# Interface edits in a minibinder against a pyridoxamine 5'-phosphate oxidase family protein

The target was a pyridoxamine 5'-phosphate oxidase family protein.

Target sequence: MKPREMSRDECEELLAKSRFGRIGLSTGDRPYVLPMSYVYAGGVILLHSGLAGKKLDMARENPFVSFEVDSVEGGRWRSVIASGRVRLSSDAGAKERLFDLFTRGEMGGHAGKAFRREDMVKMPMVIWEIEIEELAGREGVW

Starting minibinder: SIEEEIEIFAKENGLSPKETKVFKEIIKEAEKKGFDPTEVAEEAIKFYKKGIFDLEFLLKLFKLK

The predicted pose of the binder on its target:
Amino acid sequence: MKPREMSRDECEELLAKSRFGRIGLSTGDRPYVLPMSYVYAGGVILLHSGLAGKKLDMARENPFVSFEVDSVEGGRWRSVIASGRVRLSSDAGAKERLFDLFTRGEMGGHAGKAFRREDMVKMPMVIWEIEIEELAGREGVW
Amino acid sequence: SIEEEIEIFAKENGLSPKETKVFKEIIKEAEKKGFDPTEVAEEAIKFYKKGIFDLEFLLKLFKLK
């Protein structure tokens, strides 16, 4: 049976419900794929990394990335691929956006005591913001 | 003991032995900085379970406070 093409709303719903995916990077003809945790809101995929490493070097050289998220429920599978360009920043504003999106709703009160917005700004990390240019999803059964 | 209570809490929340070790270090760092260990334990678990920040990240955050 051929997989069904998902609507944009269905793709965004899957992105919003998950916190874990795979980013595809490339330098020249060499692809590289690794797992990354993320937050999706407002049409943007946000991730974070340390200040150094292969993935960061690759993203600096080539900002074109893909990001895949999937789920399996009762023999049905869904897979969404977001393709676009990544912006990399260590600015306070970028870190604040990640914190705000991550803590939206339930976490705000507790994050205010131990894990606070201003503490995140101090973390030595790079924020990855994927601007989605193409979004496609498929659903099938096994 | 307090250490026994931390281990029980970690096990109840599904932490592996490796994760429990890092979790205990978070609590130690928090105590050094004057935080209530019970409140930190609960908050760290909430952050961890949302899946975007692992326990090593949370430990680093406390070491920088």

All structures were computed, and every effect on binding was inferred by comparing predicted interfaces rather than measured.

## Helices 3 and 4

The first mutant carried L64A, shortening a leucine in binder helix 4 that lay against target M123. The predicted outcome for binding was essentially no change, and the starting design remained the parent sequence. A64 made a backbone hydrogen bond to target K122, while both it and binder K60 lost contact with M123, suggesting that this packing was dispensable.

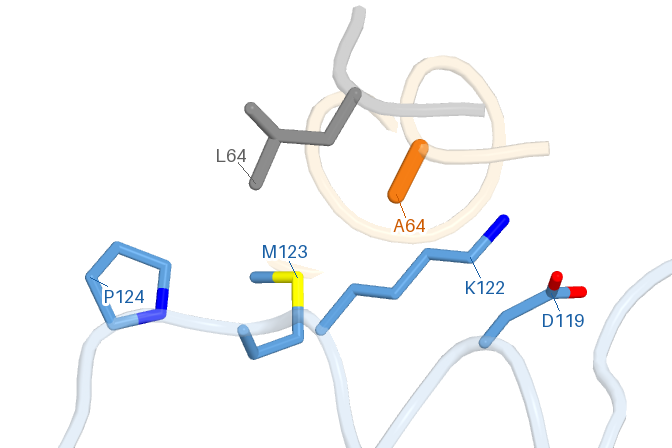
L64A beside target K122 and M123, with the old side chain gray, the new one orange and target residues blue. In every panel, a dashed line is a polar contact in that particular model; the text goes by what most predictions agree on, which may be fewer bonds.

K46E and K50R together replaced two helix 3 lysines that touched target M107 and F102, respectively. Their effect on predicted binding was favorable, and both entered the parent sequence. E46 stayed against M107, while R50 packed with target F102, E106 and M107, hydrogen-bonded to the F102 and E106 backbones and formed a salt bridge with E106. Arginine's multiple hydrogen-bond donors plausibly suited this loop, although neither edit was tested alone.

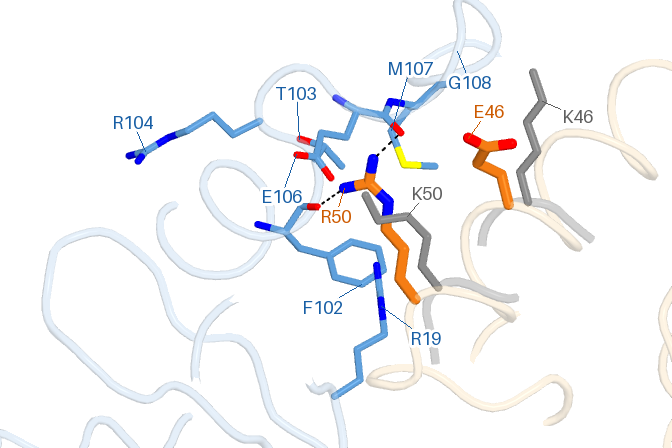
K46E and K50R near target F102, E106 and M107.

K49Y replaced a lysine that grazed target R19, and the accompanying L64V a leucine resting on target K122 and M123. This pair greatly worsened predicted binding and was dropped. Y49 found no stable partner, V64 shifted to target D119 and K122, and binder V40 lost target A114. The loss could not be assigned to either edit.

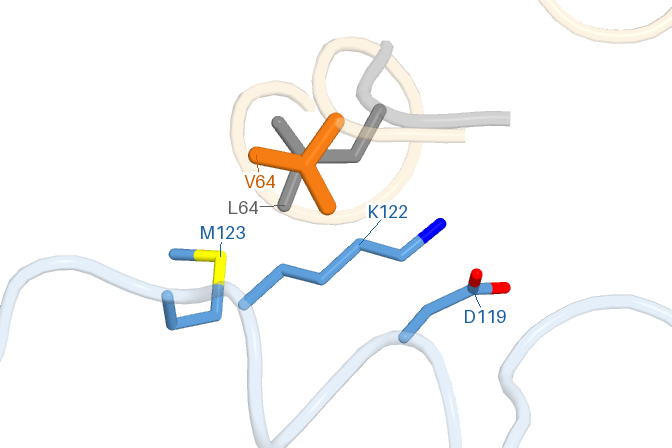
L64V beside target D119, K122 and M123.

L61F enlarged a helix 4 leucine seated among target F115, D119, M120 and M123. The modelled interaction was undermined, so leucine stayed. F61 lost M120, and binder R50 lost its hydrogen bond to the target E106 backbone. The rigid ring probably fitted this space less well than leucine.

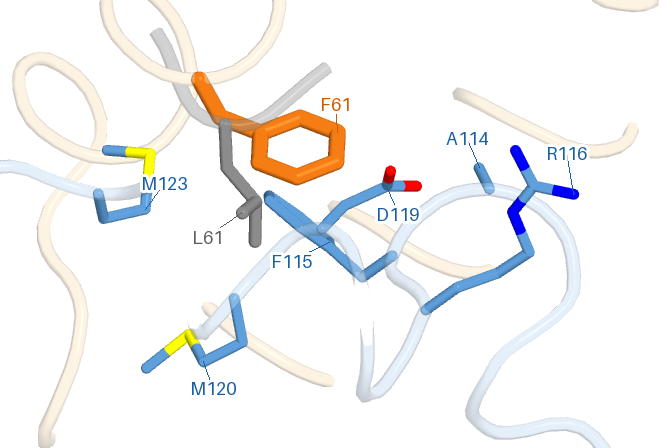
L61F among target F115, D119, M120 and M123.

## Around target F115 and F102

I26R altered a helix 2 isoleucine that only brushed target F115. The outcome for predicted binding was a steep decline, and the edit was rejected. The mutant could not be placed reliably on the target. A charge here may have disturbed the binder's own hydrophobic packing, although no contacts established this.

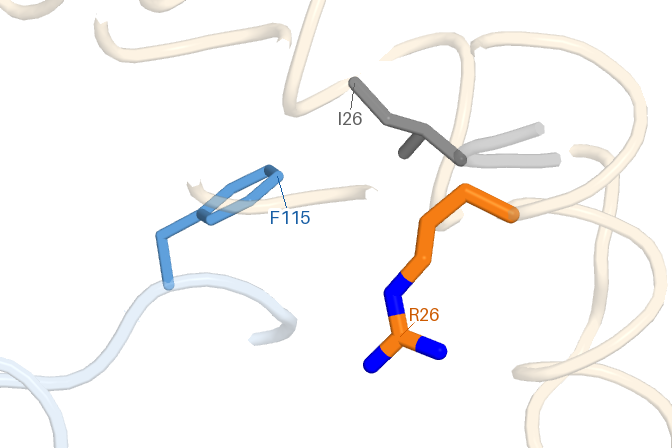
I26R near target F115, with the mutant laid onto the earlier design's pose.

R50Y removed the arginine that engaged target F102, E106 and M107. Its effect on computed binding was detrimental, and R50 was retained. Tyrosine lay against target R19, V39 and F102 without the backbone hydrogen bonds or the E106 salt bridge. Those polar contacts apparently mattered, and a new salt bridge from binder E39 to target K113 did not make up for them.

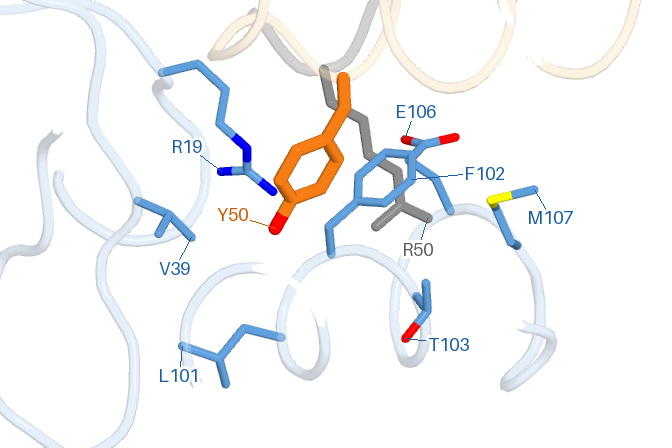
R50Y near target R19, V39, F102 and E106.

In helix 3, A44L enlarged an alanine that sat against target F115. This edit sharply worsened expected binding and was discarded. L44 still touched F115, but binder E43 and R50 lost hydrogen bonds to the backbones of target K113 and E106, respectively. The extra bulk may have held the helix away from the target loop.

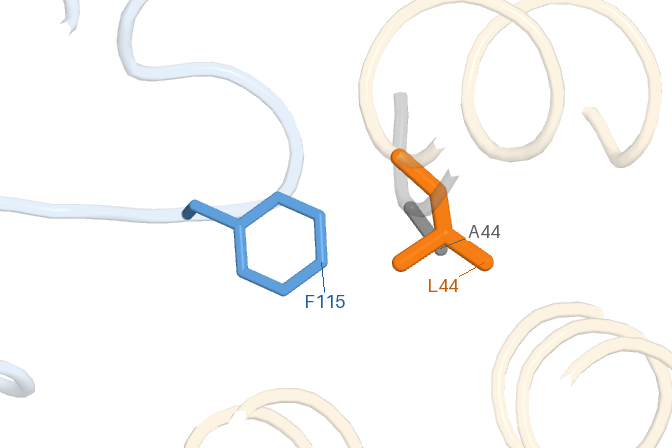
A44L beside target F115.

F53L replaced a phenylalanine in the loop between helices 3 and 4 that contacted target H48, L98, F102 and M120. The predicted interaction was severely undermined, and F53 stayed. No dependable binding arrangement emerged. Leucine was perhaps too small to bridge the target strand and helices that the ring had spanned.

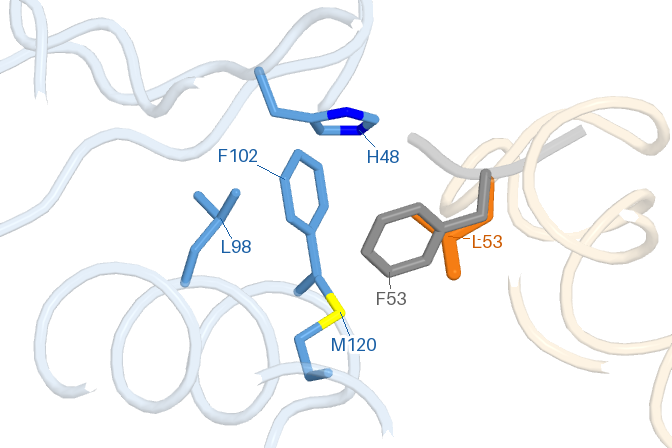
F53L among target H48, L98, F102 and M120.

## The binder's C-terminal region

K65R changed the terminal lysine, which packed against target A114, hydrogen-bonded to its backbone and formed a salt bridge with D119. The outcome for modelled binding was an improvement, and R65 joined the parent sequence. It hydrogen-bonded instead to the target K113 backbone and packed against R116, a like charge that had also been near the lysine. Arginines can stack despite their charge, which may have helped offset the lost salt bridge.

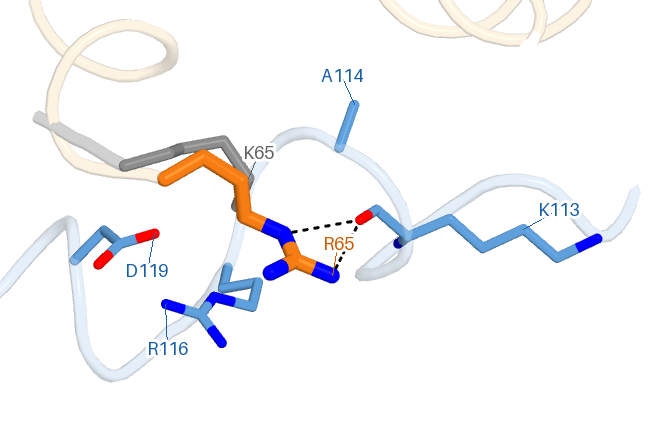
K65R near target K113, A114, R116 and D119.

L61F was then made in this parent sequence, where L61 still touched target F115, D119, M120 and M123. Its effect on predicted binding was strongly detrimental, and it was not kept. The binder shifted, bringing F61 against target F99, T103 and M107 and separating binder E43 from target H110 and G112. The original arrangement seemed to accommodate the ring poorly.

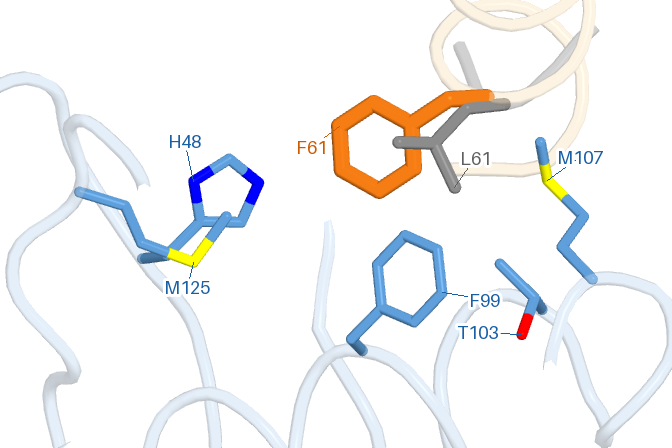
L61F near target F99, T103 and M107, with the old binder laid onto the new pose.

## The loop facing the target's strands

I52L exchanged isomers at a loop position that touched target S37, Y38, V39, L98 and F102 and made a backbone hydrogen bond to H48. This edit improved predicted binding and was carried forward. L52 kept that bond and traded V39 for packing against H48, although binder G51 lost its hydrogen bond to S37. Branching farther from the backbone probably suited the shape of this site.

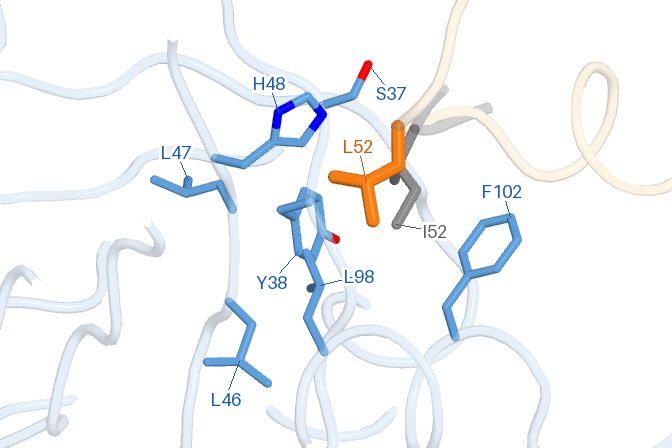
I52L among target S37, Y38, H48, L98 and F102.

L52H put histidine in place of the leucine lying against target S37, Y38, H48, L98 and F102. The computed interaction was weakened, and L52 remained. Histidine preserved the backbone bond to H48 but packed only with target R19 and F102, while binder F47 and R50 lost F102 and binder F53 lost L98. A polar ring apparently loosened the surrounding hydrophobic cluster.

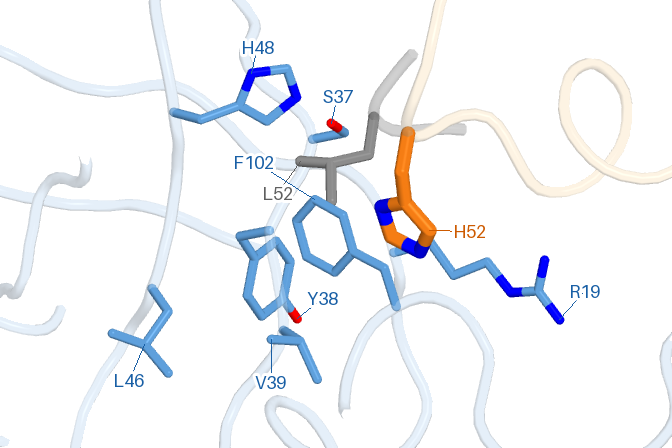
L52H near target R19, Y38, H48 and F102.

## Helix 3 and the helices behind the interface

E43S and A44G were made together. Binder E43 had lain along target H110, A111 and K113 to F115, hydrogen-bonding to the G112, A114 and F115 backbones, while binder A44 touched F115. The predicted outcome was a large decline in binding, and neither edit was kept. S43 made none of those bonds, G44 scarcely reached F115, and binder F47 lost target F99 and T103. Serine's short reach, glycine's flexibility or both could have been responsible.

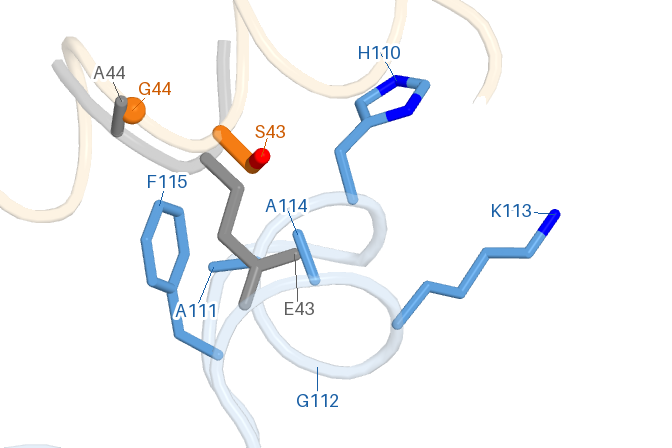
E43S and A44G beside target residues H110 to F115.

F23L changed a helix 2 residue with no persistent target contact. Its effect on predicted binding was neutral, leaving the parent sequence as it was. L23 likewise made no lasting contact, and the loss of packing between binder E42 and target H110, and between binder E43 and target A111, seemed unimportant.

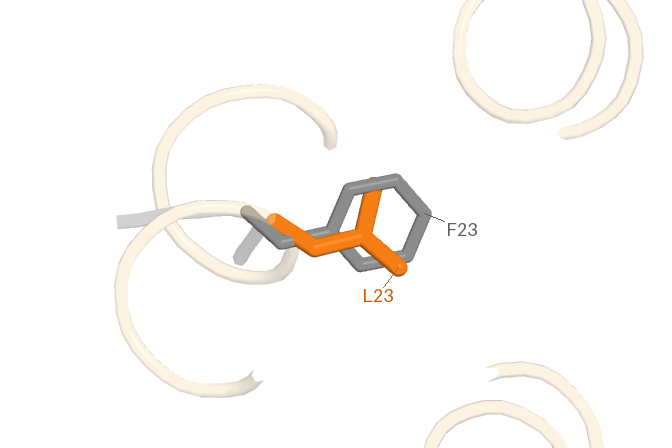
F23L, with no target residue close enough to be drawn.

E3D shortened a helix 1 glutamate that also lacked a steady partner on the target. This edit left expected binding about the same and was not adopted. The same contacts with target H110 and A111 lapsed, while D3 kept its charge outside the interface, which probably explained the tolerance.

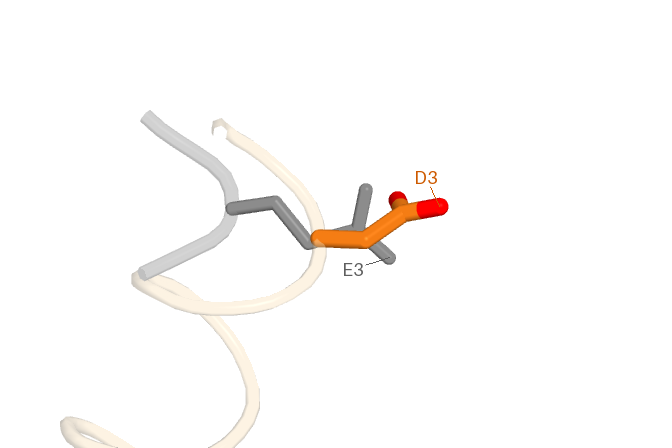
E3D, with no target residue within drawing range.

## Helix 4 and the preceding loop

L61F and L64A together replaced two leucines that shared target D119 and M123, with L61 also touching F115 and M120. The modelled interaction was badly undermined, and both leucines stayed. F61 kept all four partners, but A64 hardly reached M123, binder V40 lost target A114 and binder F47 lost target T103. The earlier single mutants pointed toward L61F as the cause, though they came from different parent sequences.

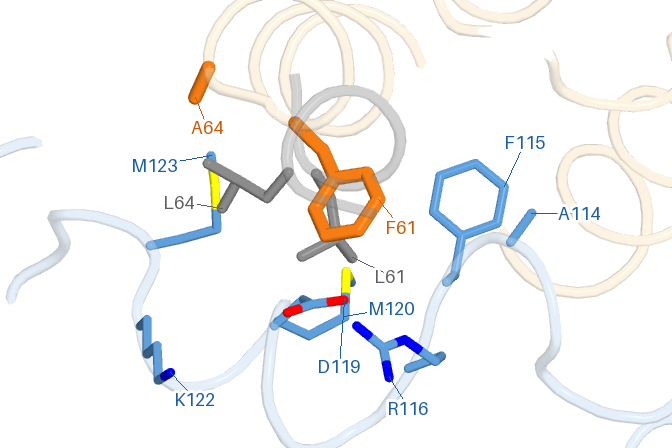
L61F and L64A near target F115, D119, M120 and M123.

L52R introduced a charge where leucine met target S37, Y38, H48, L98 and F102. The outcome for computed binding was a marked decline, and the edit was rejected. R52 left the strands, hydrogen-bonded to the target A16 and S18 backbones and approached the like charge of R104. Binder F47 and R50 lost target F102, as with histidine, again suggesting a need for a nonpolar side chain.

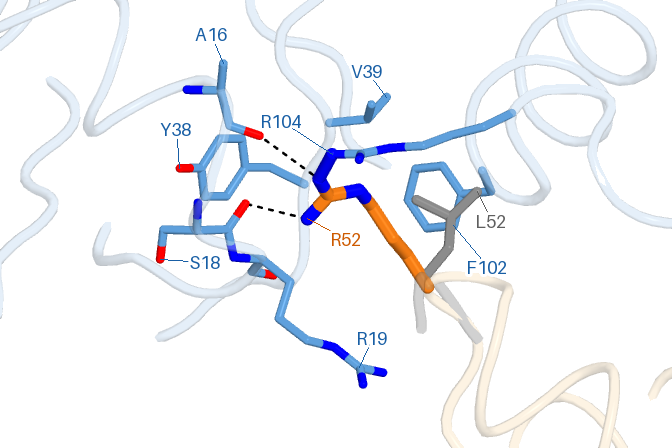
L52R near target A16, S18, R19, F102 and R104, with the old binder laid onto the new pose.

G51N and F53L jointly altered a glycine that skimmed target R19 and F102 and the ring contacting target H48, L98, F102 and M120. Their effect on predicted binding was highly detrimental, and both were discarded. The binder had no reliable placement. Because F53L alone had done the same, the contribution of G51N remained unknown.

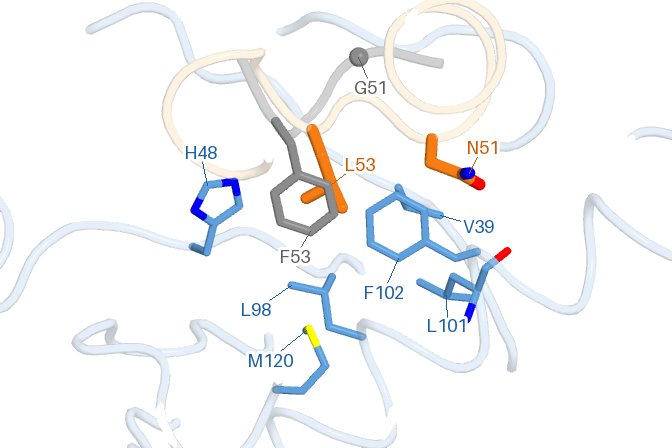
G51N and F53L near target H48, L98, F102 and M120.

L64K placed lysine where leucine touched target D119 and M123. This edit worsened modelled binding, so L64 was retained. K64 kept both partners and added packing and a backbone hydrogen bond with target K122, so the contacts did not explain the decline. Repulsion between the two lysines was one possibility.

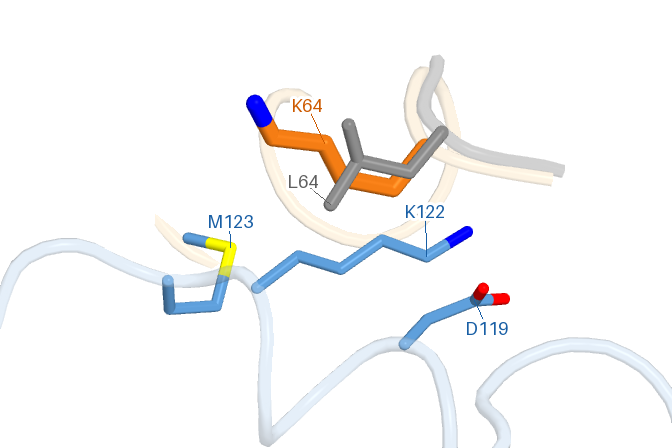
L64K beside target D119, K122 and M123.

## The interface as a whole

The best design carried K46E, K50R, I52L and K65R. Its interface was modelled with confidence, and its predicted binding was far better than that of the starting design.

Final sequence: SIEEEIEIFAKENGLSPKETKVFKEIIKEAEKKGFDPTEVAEEAIEFYKRGLFDLEFLLKLFKLR

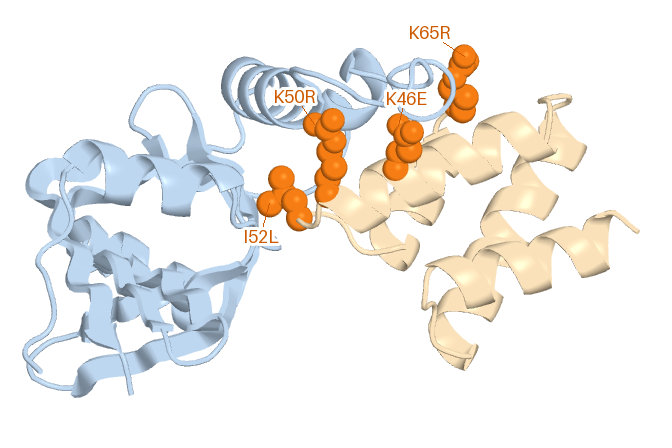
The final complex, with the target pale blue, the binder pale orange and side chains that differ from the start as orange spheres.

The predictions favored a hydrophobic binder face covering target F102, F115 and M120. On the binder, this meant leucine at 52 against the target's strands, phenylalanine at 53, a small alanine at 44 and leucine at 61. Binder F47, F57, L58 and F62 completed the face but were never edited.

Around that face, the predictions favored long polar side chains able to reach the target's backbone: arginine at 50 and 65, and probably glutamate at 43. Glutamate at 46 was compatible, though its own contribution was unresolved. They disfavored added bulk at 44 or 61, leucine at 53, histidine or arginine at 52, tyrosine at 50, and positive charge at 26 or 64. Alanine at 64 and conservative edits at 3 and 23 were tolerated without predicted gain.